# Side-chain swaps in a nanobody against a Vibrio DUF1330 protein

The target is a DUF1330 domain-containing protein from Vibrio.

Target sequence: MYLFCRQSVQDYQVWQDFFRVSTVVYEEAGLILKNVWKGESNNVFIIFKVENVKVAKAFIKSPATEKHREKAGVLTNEMHFMEEI

Starting nanobody, numbered sequentially along the chain: QVQLAETGGGLVQPGGARTLSCAASESVTKFFVTGWYRQAPGKPRELVAEIYIDGLLKYGDSLKGRFTISRDNAANTVNLQMNNLAPEDTALYYCNAQRYPRGAWYDYWGQGTQVTVSS

This is the structural model for those sequences.
Amino acid sequence: MYLFCRQSVQDYQVWQDFFRVSTVVYEEAGLILKNVWKGESNNVFIIFKVENVKVAKAFIKSPATEKHREKAGVLTNEMHFMEEI
Amino acid sequence: QVQLAETGGGLVQPGGARTLSCAASESVTKFFVTGWYRQAPGKPRELVAEIYIDGLLKYGDSLKGRFTISRDNAANTVNLQMNNLAPEDTALYYCNAQRYPRGAWYDYWGQGTQVTVSS
Repeated sequence: MYLFCRQSVQDYQVWQDFFRVSTVVYEEAGLILKNVWKGESNNVFIIFKVENVKVAKAFIKSPATEKHREKAGVLTNEMHFMEEI
Repeated sequence: QVQLAETGGGLVQPGGARTLSCAASESVTKFFVTGWYRQAPGKPRELVAEIYIDGLLKYGDSLKGRFTISRDNAANTVNLQMNNLAPEDTALYYCNAQRYPRGAWYDYWGQGTQVTVSS
């Protein structure tokens, strides 16, 4: 099980600083970083391996997590849970 | 249950300095973010400063570089150095900390310490 995220961000450097400190939080939520890409027009693309779906889904939906995304300057957040075929 | 205790408040003359200290009942290295907030009478609570687990610092917009947050792991405190204090800085100052065990967010507040800046 994997989680794909596409985010548009207000400022890439601000986003990168918050993403760096948040890695330990993602791991506690069962989200193991696999890849991150800087796209065009302040888009970022992220793949996590999902080790605990129940914990990861609760973490993603939590108001506190949404507030932290806003602090990082995330303007839009598109997420897809995926299986390898 | 995490307990937070603020110290260092009191009466200060304009232009003075003061250090607030937040002592925690658990290691301050376990907090994702620790911050200082303030609330003046009749005003909403506002961010003063935050320090993140990796050392990233964030300050509220109204500070104008006069305040510095730091973490002292040996003393197990998070400190706010305030310089060039003005009457506008008069407020109740609160310590806040957040933990994230197993992806669940926990939010803790101290009781607050009063800082009063008067002529």

All structures and binding outcomes here are computed predictions, not measurements.

## 1. Position 32

Swapping phenylalanine 32 to serine in CDR1 leaves a much weaker predicted binder. The ring lies against the target's helical residues Val21, Val25 and His68, and the variant cannot be placed reliably. Serine is probably too small to cover this largely hydrophobic patch.

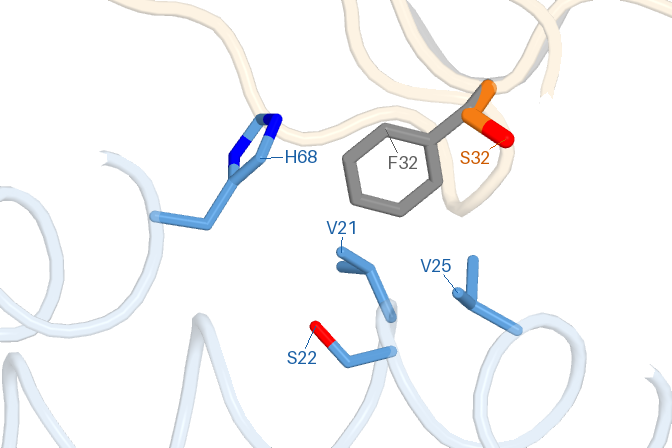
Phenylalanine 32 to serine, overlaid on the earlier pose near target Val21, Val25 and His68, with the old side chain gray, the new one orange and target residues blue. Throughout, dashed lines are the polar contacts of just the one model drawn; the description keeps to bonds found in a majority of the models.

## 2. Position 54

Set against the running best, the aspartate 54 to serine variant shows far inferior predicted binding. This CDR2 aspartate forms a salt bridge with target Arg20 and touches Val21. The variant has no dependable pose, perhaps because the shorter serine sustains neither contact.

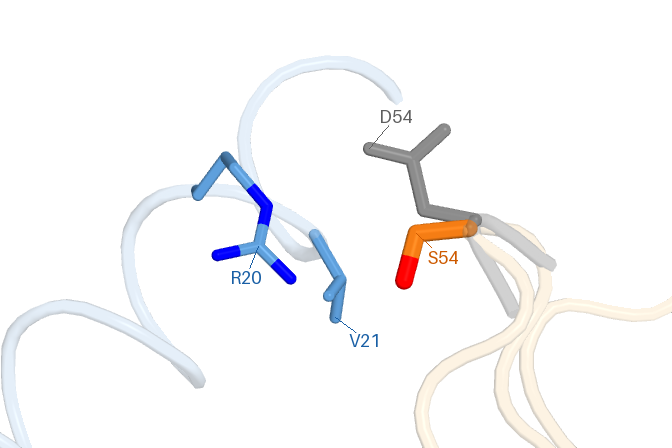
Aspartate 54 to serine, overlaid on the earlier pose near target Arg20 and Val21.

## 3. Position 32

The binder is altered by swapping phenylalanine 32 to tyrosine, and its predicted grip tightens greatly. Tyrosine keeps the ring's contacts and adds a hydrogen bond to target Ser22, while binder Ile53 gains contact with target Val24. The hydroxyl appears to extend an already good fit. This becomes the running best.

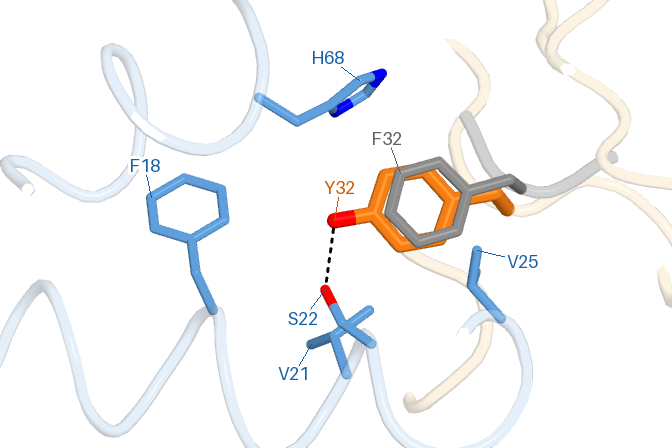
Phenylalanine 32 to tyrosine, with target Val21, Ser22, Val25 and His68.

## 4. Position 105

In the tryptophan 105 to glutamine variant, predicted recognition is far poorer. This CDR3 tryptophan rests against target Val25, Phe59, Ala64 and His68 and hydrogen-bonds to Thr65. The variant's placement is uncertain. Glutamine can form hydrogen bonds but probably cannot replace the broad ring surface.

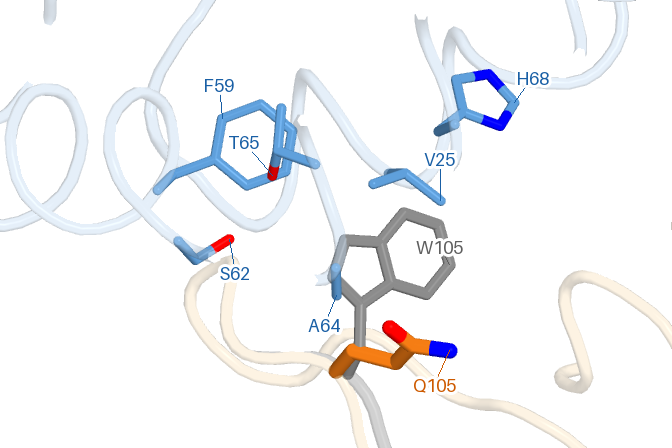
Tryptophan 105 to glutamine, with target Val25, Phe59, Ala64, Thr65 and His68.

## 5. Positions 54 and 101

Swapping aspartate 54 to asparagine and proline 101 to alanine leaves a stronger predicted binder, the new running best. Asn54 keeps target Val21 but gives up the Arg20 salt bridge, suggesting that shape matters more than charge here. CDR3 residue 101 only grazes target Glu28, before and after.

Binder Tyr100 trades target Val24 for Ala29 and Phe59, Tyr52 loses its hydrogen bond to target Lys71, and Leu56 leaves target Val21. Neither swap can be credited alone.

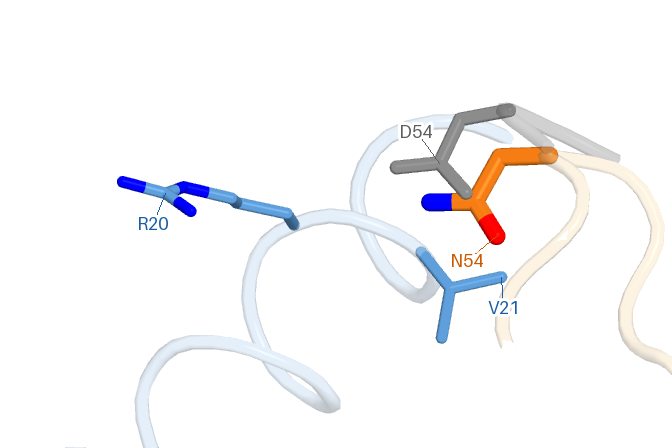
Aspartate 54 to asparagine, with target Arg20 and Val21.

## 6. Positions 33 and 105

Against the running best, a variant with valine 33 to arginine and tryptophan 105 to glutamate shows far inferior predicted binding. CDR1's Val33 only brushes target His68, whereas Trp105 is extensively engaged. No reliable pose emerges. Given trial 4, losing the tryptophan could suffice, so the arginine's effect is unknown.

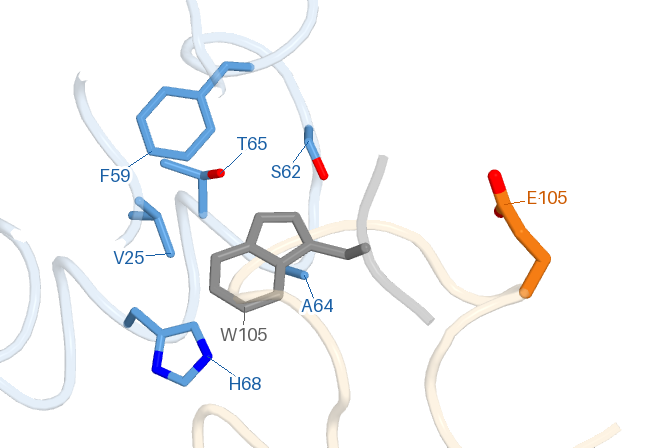
Tryptophan 105 to glutamate, overlaid on the earlier pose near target Phe59, Ala64, Thr65 and His68.

## 7. Position 58

Changing lysine 58 to asparagine in CDR2 tightens the predicted grip. Both side chains contact target Phe18, and binder Tyr32 now rests against target Ser22 without its hydrogen bond. These contacts do not explain the gain, though shedding a positive charge near target Lys71 may help. The swap joins the running best.

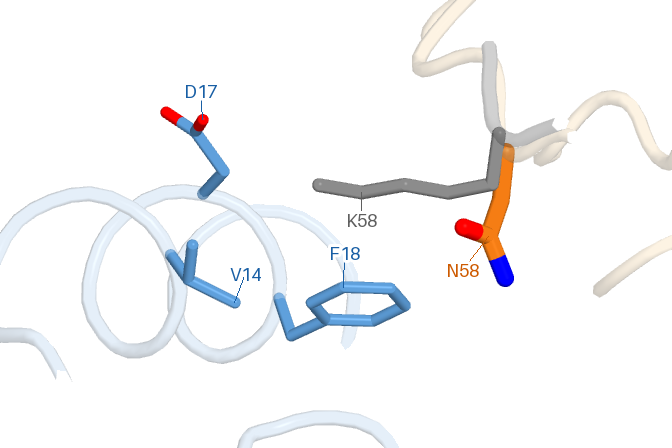
Lysine 58 to asparagine, with target Val14, Asp17 and Phe18.

## 8. Positions 56 and 100

With leucine 56 to methionine and tyrosine 100 to arginine, predicted recognition is far poorer. CDR2's Leu56 contacts target Asp17 and Phe18, while CDR3's Tyr100 covers target Val25, Glu28, Ala29 and Phe59. The variant lacks a trustworthy pose. Arginine may suit that mostly nonpolar patch poorly, but the swaps cannot be separated.

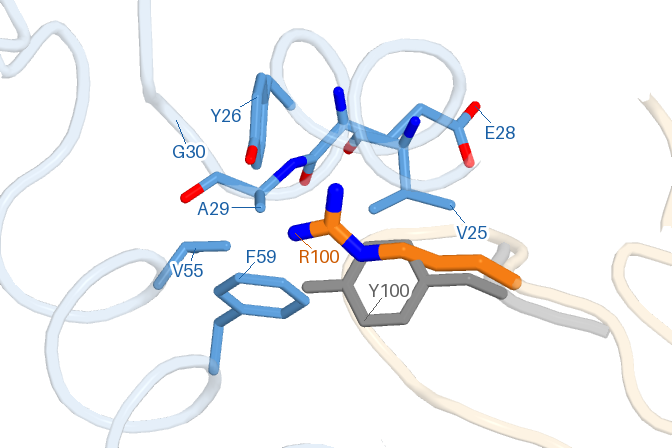
Tyrosine 100 to arginine, overlaid on the earlier pose near target Val25, Glu28, Ala29 and Phe59.

## 9. Positions 32 and 58

Swapping tyrosine 32 to asparagine and asparagine 58 to histidine leaves a much weaker predicted binder. Tyr32 spans target Val21, Ser22, Val24, Val25 and His68, whereas Asn32 scarcely reaches Val25. His58 keeps target Phe18 and adds Lys71. Binder Trp105 gains target Val25, and Ile53 loses target Val24. The missing ring is the likelier cause, although it is not isolated.

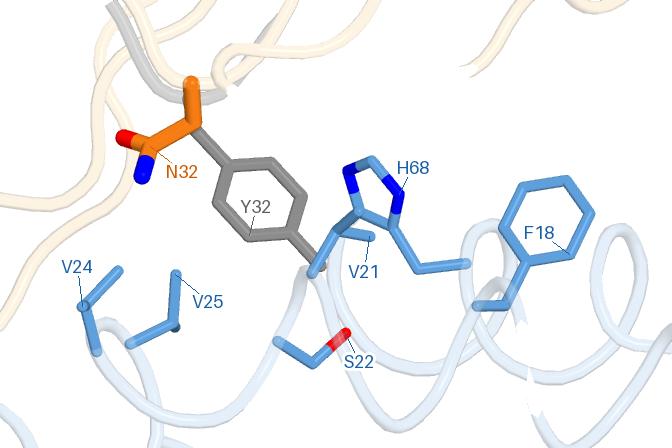
Tyrosine 32 to asparagine, with target Val21, Ser22, Val24, Val25 and His68.

## 10. Position 32

The tyrosine 32 to lysine variant is compared with the running best, and its predicted binding is far inferior. The ring's contacts give way to an uncertain pose. Lysine is long but narrow and charged, probably a poor match for the target's valines.

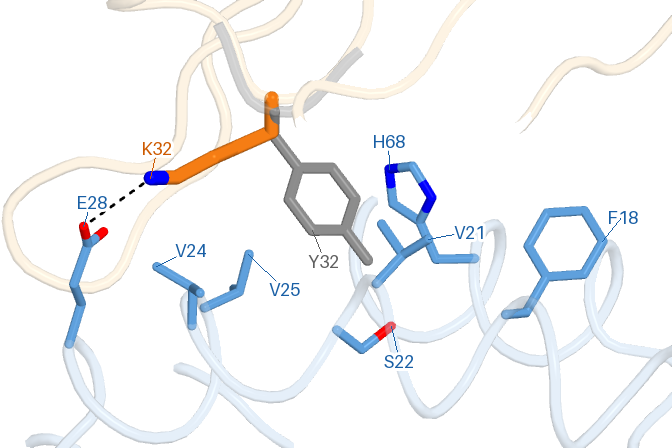
Tyrosine 32 to lysine, with target Val21, Val24, Val25 and His68.

## 11. Positions 50 and 100

The binder is altered by glutamate 50 to threonine and tyrosine 100 to alanine, and its predicted grip loosens greatly. Threonine cannot reproduce the CDR2 salt bridge to target Lys71, and alanine offers little of the surface Tyr100 sets against target Val25 and Phe59. Either loss could explain why no credible pose is found.

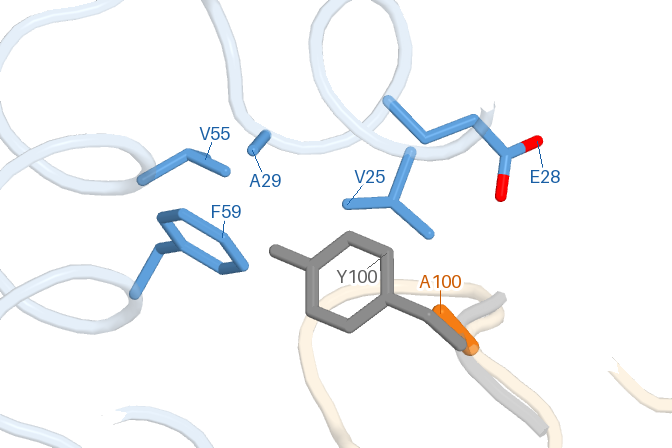
Tyrosine 100 to alanine, overlaid on the earlier pose near target Val25, Glu28, Ala29 and Phe59.

## 12. Positions 32 and 56

In the variant with tyrosine 32 to serine and leucine 56 to isoleucine, predicted recognition is far poorer. Without a reliable pose, isoleucine's fit against target Asp17 and Phe18 cannot be judged. Serine at 32 is very costly alone in trial 1 and probably suffices here.

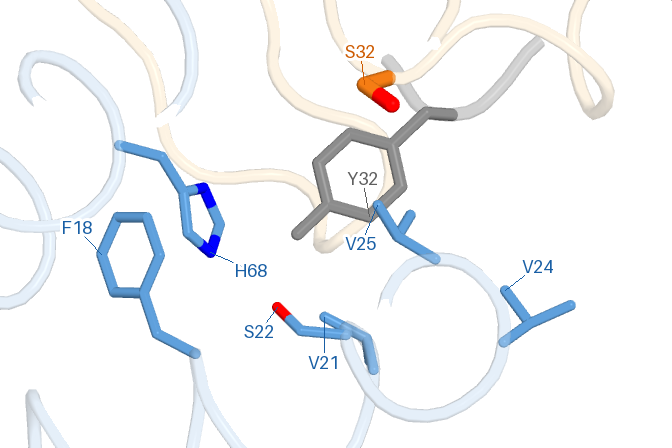
Tyrosine 32 to serine, with target Val21, Ser22, Val24, Val25 and His68.

## 13. Position 58

Swapping asparagine 58 to leucine leaves a binder predicted to be about equally good. Leucine keeps target Phe18 and also touches Lys71, while binder Arg102 loses its backbone hydrogen bond to target Glu28. The position seems to accept polar or nonpolar neutral side chains. The running best retains asparagine.

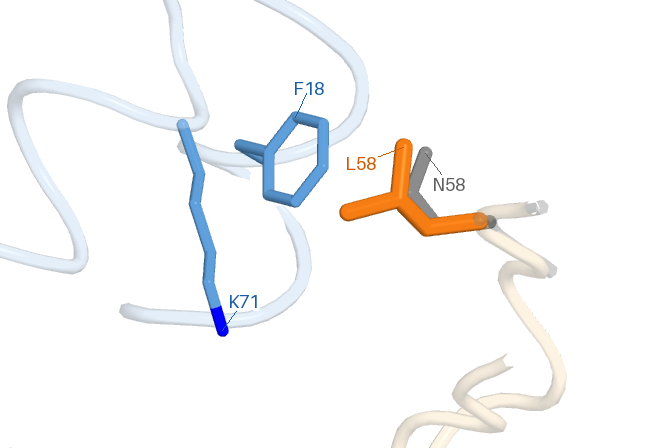
Asparagine 58 to leucine, with target Phe18 and Lys71.

## 14. Position 32

Set against the running best, the tyrosine 32 to histidine variant shows inferior predicted binding. Histidine keeps target Val21 and Val25 but loses Ser22, Val24 and His68. Binder Glu50 and Trp105 gain contact with target Lys71 and Val25, respectively, while the Ile53 contact and Arg102 backbone bond disappear. The smaller, more polar ring appears to be only a partial substitute.

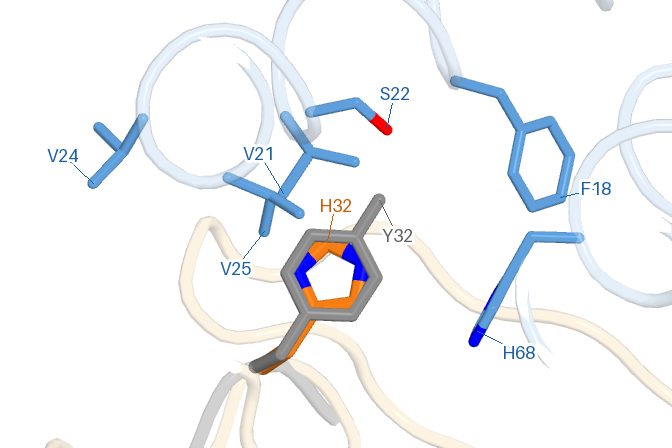
Tyrosine 32 to histidine, with target Val21, Ser22, Val24, Val25 and His68.

## 15. Position 101

Changing alanine 101 to serine keeps the predicted grip about as it is. Both residues only skim target Glu28. Binder Arg102's backbone bond to Glu28 again disappears without evident cost, suggesting that it is dispensable. Alanine stays.

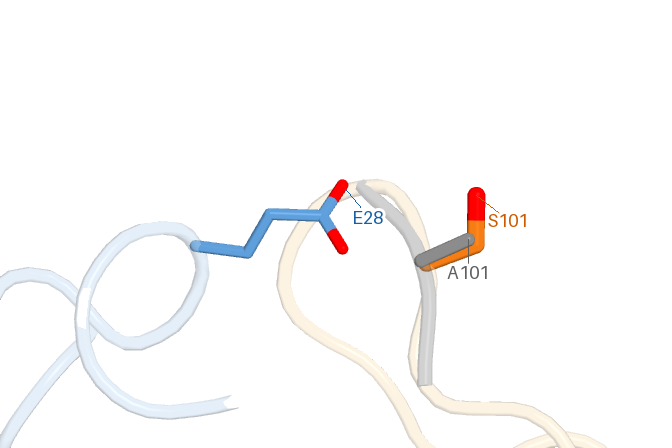
Alanine 101 to serine, with target Glu28.

## 16. Position 101

In the alanine 101 to arginine variant, predicted recognition is essentially intact. Despite its opposite charge, arginine forms no salt bridge with target Glu28 and remains at the fringe of the interface. The running best is unchanged.

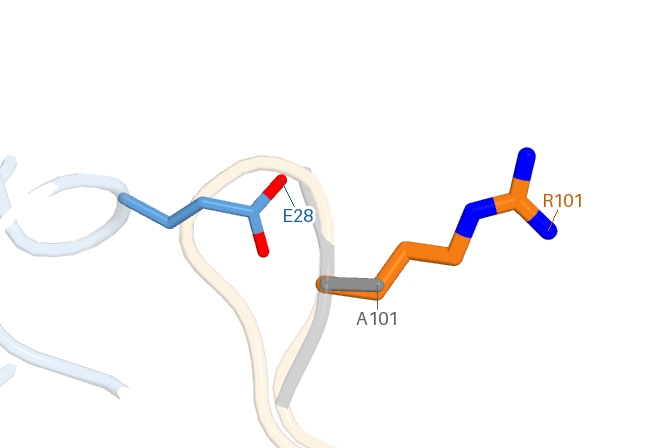
Alanine 101 to arginine, with target Glu28.

## 17. Position 101

Swapping alanine 101 to aspartate leaves a binder predicted to be about as good. A marginal contact becomes a negative charge close to target Glu28, yet no penalty is evident, perhaps because water screens this edge position. The swap is not kept.

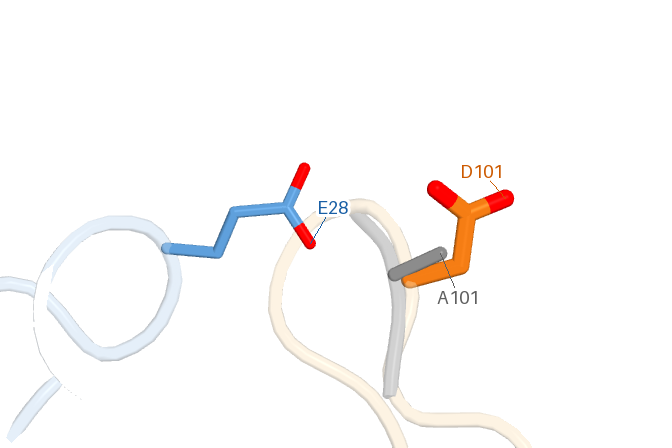
Alanine 101 to aspartate, with target Glu28.

## What the target wants

The overall best design comes from trial 7 and carries Tyr32, Asn54, Asn58 and Ala101. It is predicted to bind far better than the start, with a confidently modelled interface.

Final sequence: QVQLAETGGGLVQPGGARTLSCAASESVTKFYVTGWYRQAPGKPRELVAEIYINGLLNYGDSLKGRFTISRDNAANTVNLQMNNLAPEDTALYYCNAQRYARGAWYDYWGQGTQVTVSS

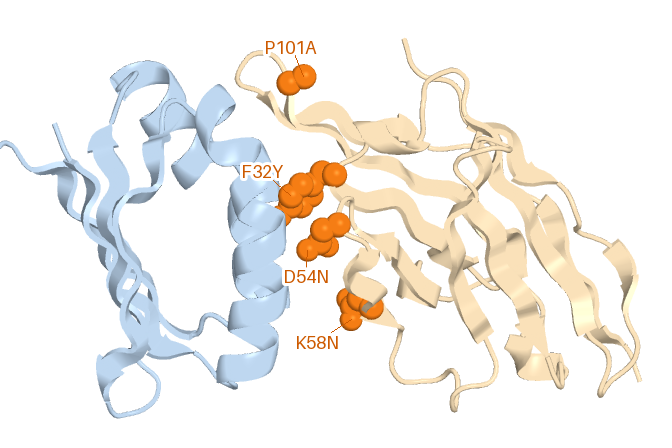
The final complex, with the target pale blue, the binder pale orange and side chains that differ from the start as orange spheres.

The predictions favor large aromatic side chains against the target's helices. Binder position 32 does best with tyrosine over target Val21, Val25 and His68, and position 105 favors tryptophan against target Phe59, Ala64, Thr65 and His68. Tyr100 also looks worth keeping, as does Glu50's salt bridge to target Lys71, although both are changed only in paired swaps.

Around this core, binder Tyr52, Ile53 and Leu56 supply nonpolar contact, and Gln98 hydrogen-bonds to target His68, but none is tested alone. Position 54 accepts aspartate or asparagine, position 58 favors neutral asparagine or leucine over lysine, and position 101 tolerates small or charged residues. The predictions argue against serine at 54 and, above all, against replacing the large rings with smaller polar or charged side chains.